Biochemist: The site on this LOB domain-containing protein from Dipteronia mixes greasy helical surface with charged side chains. How does a 68-residue minibinder cover the one while satisfying the other?

Target: MTTKSCAACRFKRKKCTENCVTAPYFPISRTAEYEKARKVFGVTNIEKMLSGVSPNDRRTTADSIIMEGTARHDDPVLGTLGIVLDLKSQVHSLKIEHEELQQQYLASLLERERQLLEVSINVPQTVKMEDVDMVDQKITYKTVIDLNKPAAGTSEGQSMEAPDHEEEEEKKPLVFHKGKEPMEK

Starting binder: MSREERIESLIRQLKELAEEADIDPEERKKARELLEEIEEEFKEDPSAITDEMMQALYALMLYFKSKA

Structure prediction before any mutation:
Amino acid sequence: MTTKSCAACRFKRKKCTENCVTAPYFPISRTAEYEKARKVFGVTNIEKMLSGVSPNDRRTTADSIIMEGTARHDDPVLGTLGIVLDLKSQVHSLKIEHEELQQQYLASLLERERQLLEVSINVPQTVKMEDVDMVDQKITYKTVIDLNKPAAGTSEGQSMEAPDHEEEEEKKPLVFHKGKEPMEK
Amino acid sequence: MSREERIESLIRQLKELAEEADIDPEERKKARELLEEIEEEFKEDPSAITDEMMQALYALMLYFKSKA
């Protein structure tokens, strides 16, 4: 068994030359992928495509050749068209989900403002409880004033953008990363 | 060349190659329809075209070129 043959040169029953254009991208370890690509493009066309692009573009080109070969093996009619169709469907679904999350966020903000407005409107009515005795009125007044922490409710709105940086351990909550975008908008 | 210019160039080349390549009529019809939809989506929102989609479109272009 002779070493120093890439998958392409092994198919041709040769050893690689020092300038083999396929060796960097189709080592023996990638023989199965190369075989799928070879059946789609042909040995000569793979070599032409790699030689026909700048060295900086060859890795991307080789990866794309493998992608099409694999895709055509799995779907002979469409190949990477099927991949693009599936990816497009995924992007569409994510956009819908993002819009729904944005609507939920807006609704929660509006509900929070409604609740704060209700508290503000009701405070004057509690002040009317001062019709109680002057002593009871003072006590009631102090109790009402202690309860006029509507600012505590306002923290809710603040927490909307700062709820817990709970992200402490969640370098991974990223799984639900569509949730990230809806927050800023 | 910017990413958006690369995408525009890729779509334009694919539309031409899809009509010239010796490929299955079913594939040609699907490619024509898809490329028109992608071009419209790209004009409205360039970020709709992911890097993975670009790679797959580039692979498709290589395939069509091999069939020209």
């Amino acid at each position: 068994m002779t070493t120093k043959s890439c998958a392409a040169c092994r198919f041709k029953r040769k050893k690689c030359t020092e300038n083999c254009v396929t060796a960097p991208y189709f080592p023996i370890s990638r023989t199965a992928e190369y075989e799928k690509a070879r059946k789609v493009f042909g040995v000569t066309n793979i070599e032409k495509m790699l030689s026909g692009v700048s060295p900086n573009d060859r890795r991307t080109t080789a990866d794309s050749i493998i992608m099409e070969g694999t895709a055509r093996h799995d779907d002979p009619v469409l190949g990477t068209l099927g991949i693009v169709l599936d990816l497009k469907s995924q992007v569409h679904s994510l956009k819908i989900e993002h819009e729904e999350l944005q609507q939920q966020y807006l609704a929660s903000l509006l509900e929070r403002e409604r609740q704060l407005l209700e508290v503000s409107i009701n405070v004057p009515q509690t002040v009317k409880m001062e019709d109680v005795d002057m002593v009871d009125q003072k006590i009631t007044y102090k109790t009402v004033i202690d309860l006029n922490k509507p600012a505590a409710g306002t923290s809710e709105g603040q927490s909307m953008e700062a709820p817990d940086h709970e992200e402490e351990e969640e370098k991974k909550p990223l799984v639900f990363h569509k949730g990230k975008e809806p927050m800023e908008k | 060349m910017s990413r958006e210019e690369r995408i525009e160039s890729l779509i334009r080349q694919l539309k031409e190659l899809a009509e010239e390549a010796d490929i299955d009529p079913e594939e040609r019809k699907k490619a024509r329809e898809l490329l028109e939809e992608i071009e419209e989506e790209f004009k409205e929102d360039p970020s709709a075209i992911t890097d993975e989609m670009m790679q797959a479109l580039y692979a498709l272009m290589l395939y069509f070129k091999s069939k020209a």

Structural biologist: It brings leucines, tyrosines and glutamates on its second and third helices. The structures are models, so every effect on binding is a prediction, not a measurement. Each candidate is compared with the template, the best design so far.

Biochemist: What does p.Tyr58Gln do in helix 3?

Structural biologist: It comes out behind in the prediction. Tyrosine lies against target Thr60, Thr61 and Ser64 and hydrogen-bonds to Thr61. Glutamine loses that bond and only grazes Thr60 and Ser64, although binder Leu62 gains contact with Ser64.

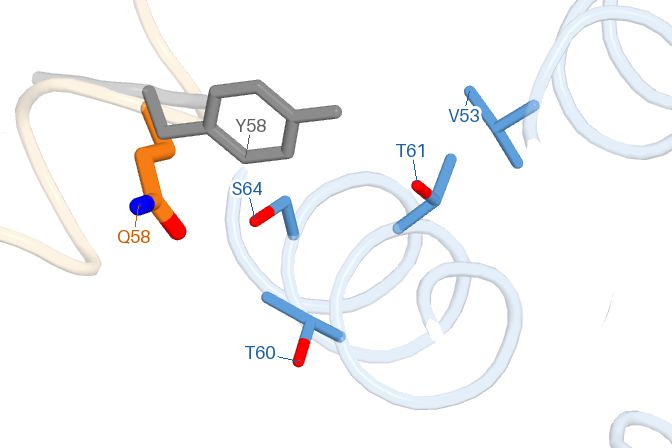
The p.Tyr58Gln substitution near target Thr60, Thr61 and Ser64, with the old side chain gray, the new orange and target residues blue. Only one of the repeated predictions is pictured each time, with dashes for its possible hydrogen bonds; a bond that most other predictions lack is treated as absent in the text.

Biochemist: And p.Glu41Met, in helix 2?

Structural biologist: The modelled interface deteriorates sharply. Glutamate forms a salt bridge with target Lys88, which uncharged methionine cannot do, and no reliable binding arrangement emerges.

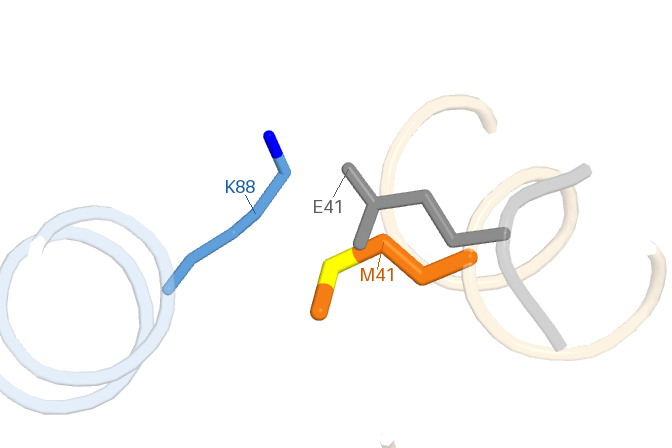
The p.Glu41Met variant overlaid on the template's pose, beside target Lys88.

Biochemist: How about p.Gln55Leu, in helix 3?

Structural biologist: It is predicted to be neutral. Glutamine rests on target Met67; leucine adds Asp63 and Ser64, with a backbone hydrogen bond to the latter. More contact brings no evident benefit, so the template stands.

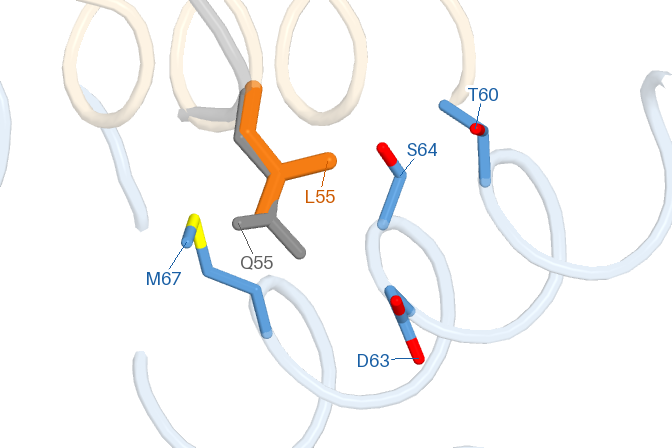
Position 55 in p.Gln55Leu, with target Asp63, Ser64 and Met67.

Biochemist: Suppose p.Tyr58Phe comes with p.Leu62Ala.

Structural biologist: That candidate falls far behind in the prediction, with no dependable placement. Phenylalanine lacks the hydroxyl for bonding to target Thr61, and alanine is probably too short to replace leucine against target Met49. Either loss could be responsible.

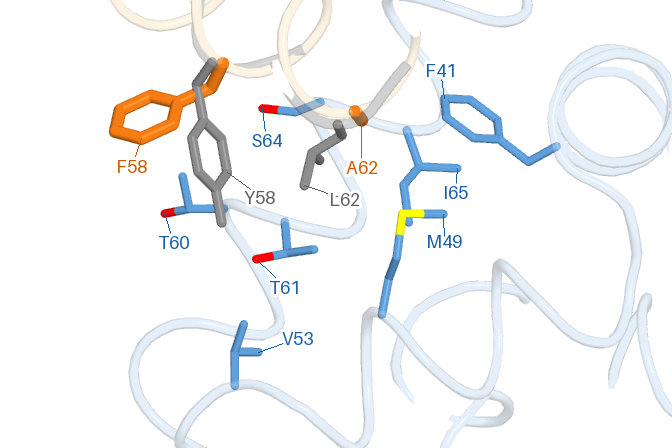
The p.Tyr58Phe and p.Leu62Ala pair overlaid on the template's pose, near target Met49 and Thr61.

Biochemist: What about p.Ser2Thr near the N terminus, plus p.Glu26Lys in helix 2?

Structural biologist: The modelled interface improves, and this becomes the template. Position 2 has no lasting target contact, and position 26 only brushes target Val77 with either charge. The contacts don't explain the gain, and neither substitution can be credited alone.

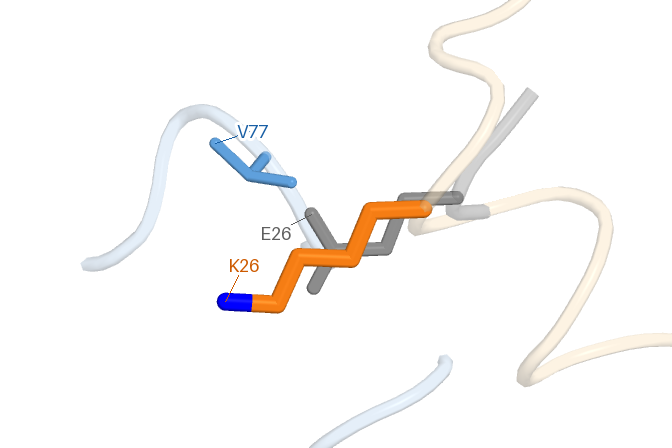
The p.Glu26Lys substitution beside target Val77.

Biochemist: Does p.Glu52Arg, in helix 3, change anything?

Structural biologist: The prediction is level, so it isn't kept. Both side chains lean on target Leu87. Arginine removes a like-charge pairing with target Glu184, but that repulsion apparently costs little.

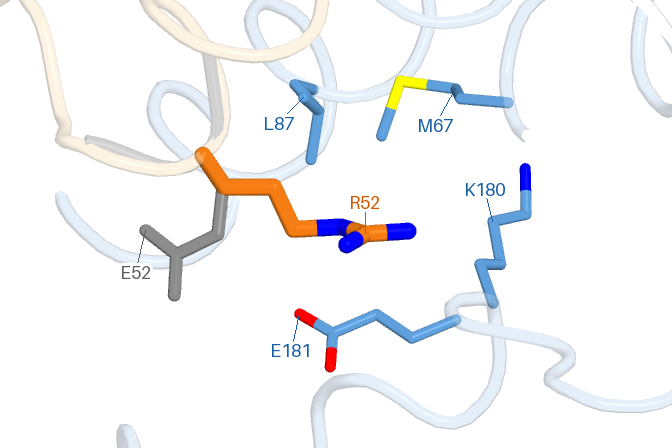
Position 52 in p.Glu52Arg, with target Met67 and Leu87.

Biochemist: Take p.Glu27Leu, in helix 2, with p.Leu62Asn.

Structural biologist: Together they are predicted to weaken binding greatly, leaving the docking uncertain. Glu27 pairs with target Arg72 and touches Leu78, while Leu62 sits against target Phe41 and Met49. The candidate both removes a paired charge and offers an amide to a greasy patch.

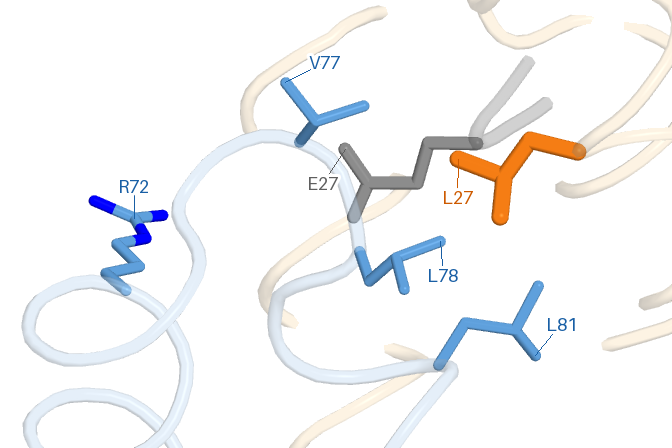
The p.Glu27Leu substitution near target Arg72 and Leu78.

Biochemist: And p.Glu41Phe with p.Leu62Lys?

Structural biologist: Strongly deleterious in the prediction, with no trustworthy pose. Phenylalanine cannot form the salt bridge to target Lys88, and lysine would bring a charge to target Phe41 and Met49. Their shares can't be separated.

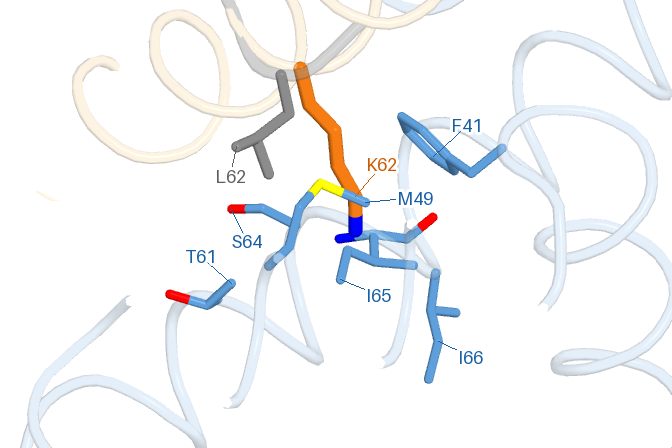
The p.Leu62Lys substitution overlaid on the template's pose, near target Phe41 and Met49.

Biochemist: What happens with the helix 3 neighbours p.Ala59Glu and p.Leu60Gln?

Structural biologist: The modelled interface deteriorates badly, and the binder has no clear position. Ala59 nestles against target Ser64, Met67 and Thr80, and Leu60 against Leu81. Glutamate may crowd the first spot, while glutamine may be too polar for the second.

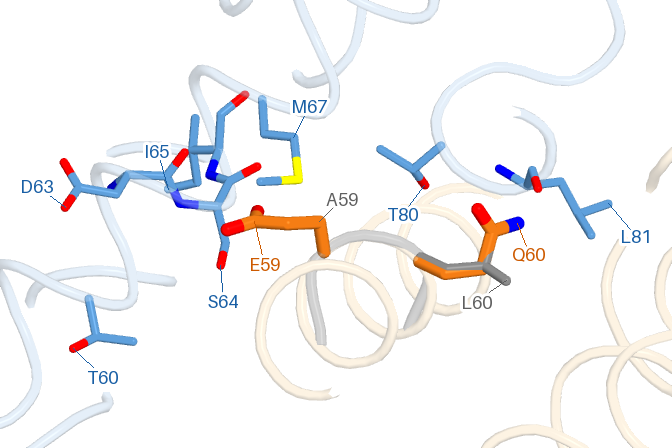
The p.Ala59Glu and p.Leu60Gln pair overlaid on the template's pose, with target Ser64, Met67, Thr80 and Leu81.

Biochemist: How does p.Glu52Gln fare alongside p.Tyr58Thr?

Structural biologist: It comes out behind in the prediction. Gln52 keeps the contact with target Leu87, but Thr58 loses the hydrogen bond to target Thr61 and scarcely reaches Ser64, which binder Leu62 now meets. I suspect the missing tyrosine, given the earlier result with glutamine there.

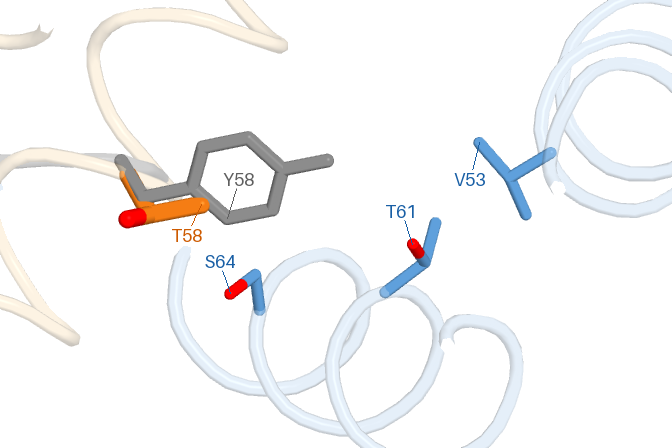
The p.Tyr58Thr substitution near target Thr61 and Ser64.

Biochemist: Consider p.Glu27Pro with p.Ala59Met.

Structural biologist: They are predicted to be severely deleterious, and no convincing complex forms. Proline gives up the salt bridge to target Arg72 and may distort helix 2. Methionine may overfill alanine's place by target Ser64, Met67 and Thr80.

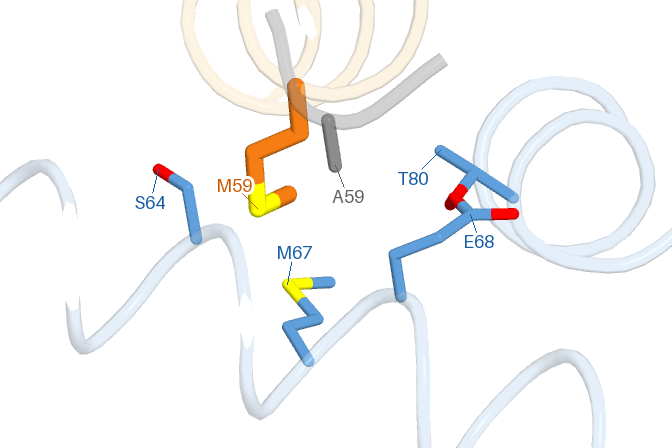
Position 59 in p.Ala59Met, with target Ser64, Met67 and Thr80.

Biochemist: And p.Glu27Met by itself?

Structural biologist: It is predicted to weaken binding drastically, with the pose again unresolved. Methionine could suit target Leu78 but cannot pair with Arg72. With leucine and proline also in candidates that lose, I infer that the charge matters.

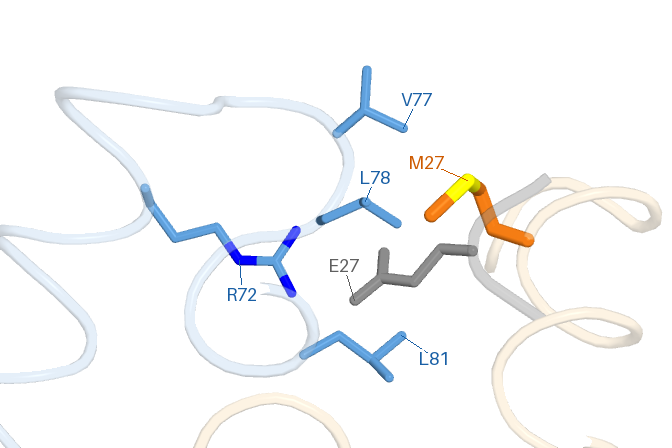
The p.Glu27Met variant overlaid on the template's pose, near target Arg72 and Leu78.

Biochemist: What if p.Glu41Met is joined by p.Ala48Ile, in the loop before helix 3?

Structural biologist: The pair lands far behind in the prediction. Met41 lies on target Lys88 and Val91, and Ile48 presses on Val91, where alanine only skims Val91 and Lys95. That hydrophobic contact apparently cannot replace the lost salt bridge.

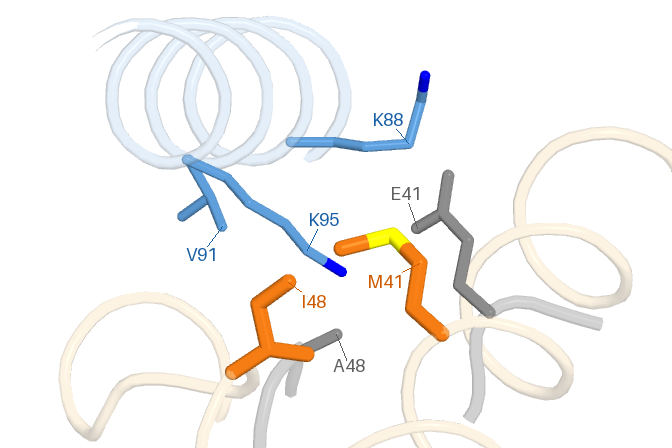
The p.Glu41Met and p.Ala48Ile pair, with target Lys88, Val91 and Lys95.

Biochemist: What does p.Met54Ala do in helix 3?

Structural biologist: It is predicted to strengthen binding and joins the template. Neither residue holds a steady contact with the target, so the interface gives no explanation. Alanine's liking for helices might help, but that is conjecture.

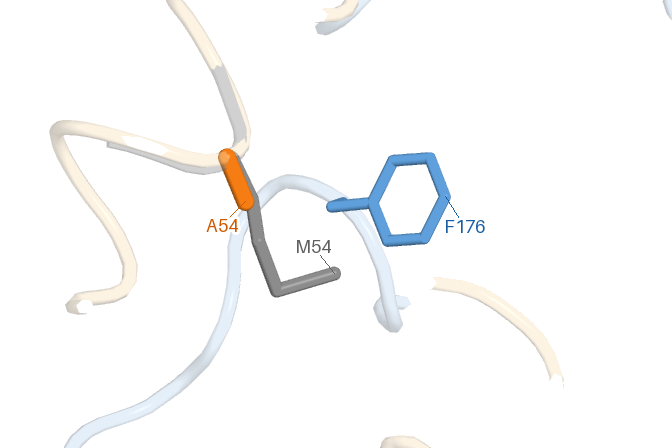
The p.Met54Ala substitution, with the earlier binder overlaid on the new pose and target Phe176 drawn.

Biochemist: And p.Met1Pro with p.Lys65Arg, at opposite ends of the chain?

Structural biologist: They are predicted to be neutral and aren't retained. Neither position engages the target consistently, before or after, and arginine preserves lysine's charge.

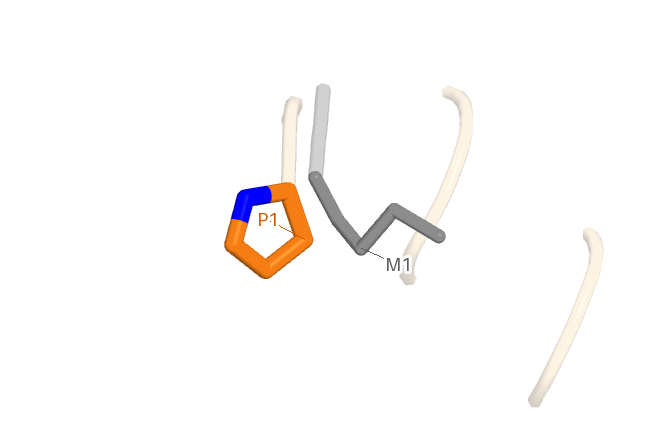
The p.Met1Pro substitution, with no target residue close enough to draw.

Biochemist: How about p.Met53Val and p.Tyr63Gln, both in helix 3?

Structural biologist: The modelled interface deteriorates steeply, with no credible docking. Met53 reaches target Leu87 and Lys88, while Tyr63 spreads across target Val40, Glu68 and Arg72. Both replacements are smaller and probably cover less, though neither is seen alone.

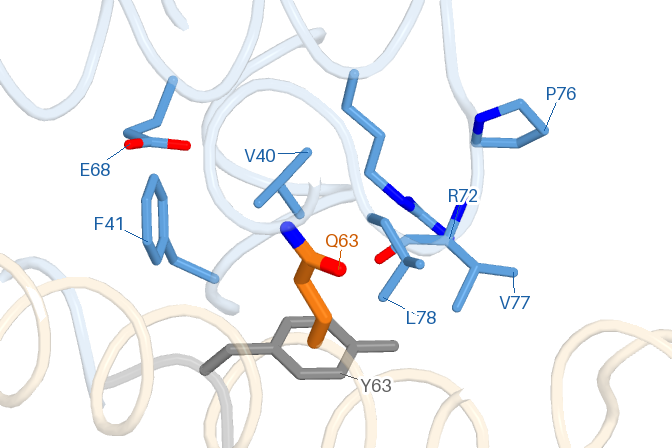
The p.Tyr63Gln substitution among target Val40, Glu68 and Arg72.

Biochemist: What follows from p.Glu41Arg?

Structural biologist: It is predicted to be deleterious, though less severely than methionine. Arginine forfeits the salt bridge and hardly meets target Lys88. Binder Ile38 also leaves that lysine, while binder Glu37 settles against it and binder Ala59 meets target Met67. Every replacement at 41 lacks the negative charge, the likely common cause.

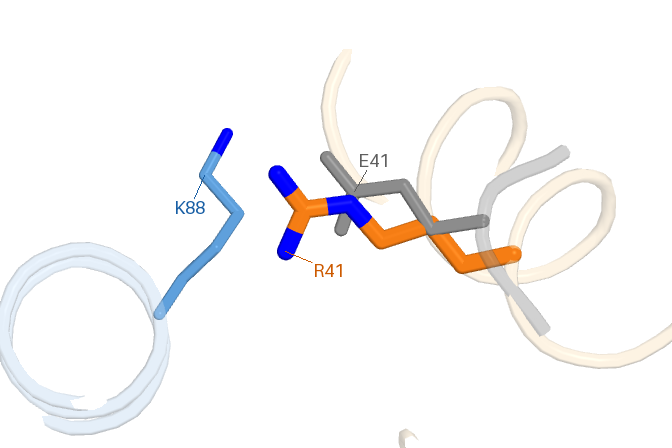
Position 41 in p.Glu41Arg, beside target Lys88.

Biochemist: And p.Arg6Ile in helix 1, with p.Leu34Tyr in helix 2?

Structural biologist: They tie with the template in the prediction and aren't adopted. Position 6 loses a glancing contact with target Lys180. Tyr34 keeps leucine's contacts with target Leu81 and Leu85 but trades Val84 and Lys88 for Leu78. Nearby contacts shift too, with binder Ile38 moving from Lys88 to Val84, so this patch seems adaptable.

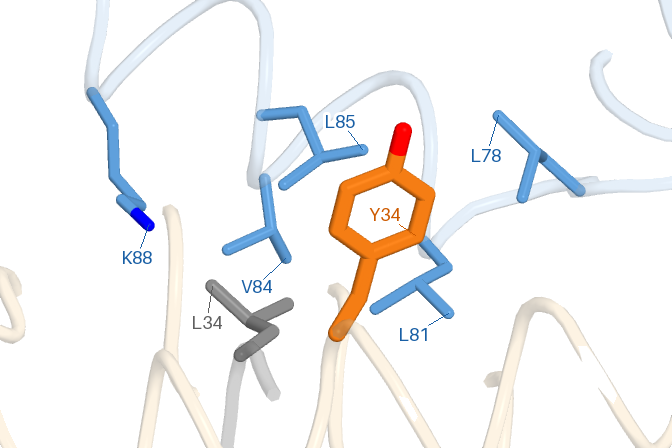
The p.Leu34Tyr substitution among target Leu78, Leu81, Val84, Leu85 and Lys88.

Biochemist: Which design is best overall?

Structural biologist: The one carrying p.Ser2Thr, p.Glu26Lys and p.Met54Ala. It comes out far ahead of the start in the prediction, with a confidently modelled interface. Binder Asp24 and Lys26 rest on target Val77 in this model, although the reason for the gain remains unclear.

Final binder: MTREERIESLIRQLKELAEEADIDPKERKKARELLEEIEEEFKEDPSAITDEMAQALYALMLYFKSKA

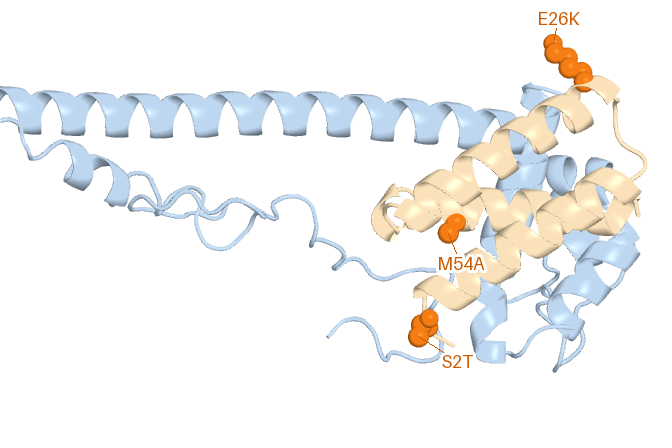
The final complex, with the target pale blue, the binder pale orange and side chains differing from the start as orange spheres.

Biochemist: So what does this target want from a binder?

Structural biologist: The predictions favor glutamates at binder positions 27 and 41, facing target Arg72 and Lys88, and tyrosine at 58, bonded to target Thr61. Single substitutions support all three. Paired substitutions suggest, less firmly, keeping small Ala59, hydrophobic Met53, Leu60 and Leu62, and aromatic Tyr63. Position 34 seems to accept leucine or tyrosine against the target's leucines, and 52 and 55 have some latitude.

The gains come from the periphery, with the central side chains left intact. The predictions argue against trading either salt bridge for hydrophobic contact, shrinking Tyr58, crowding position 59 or putting polar groups on the target's greasy patches.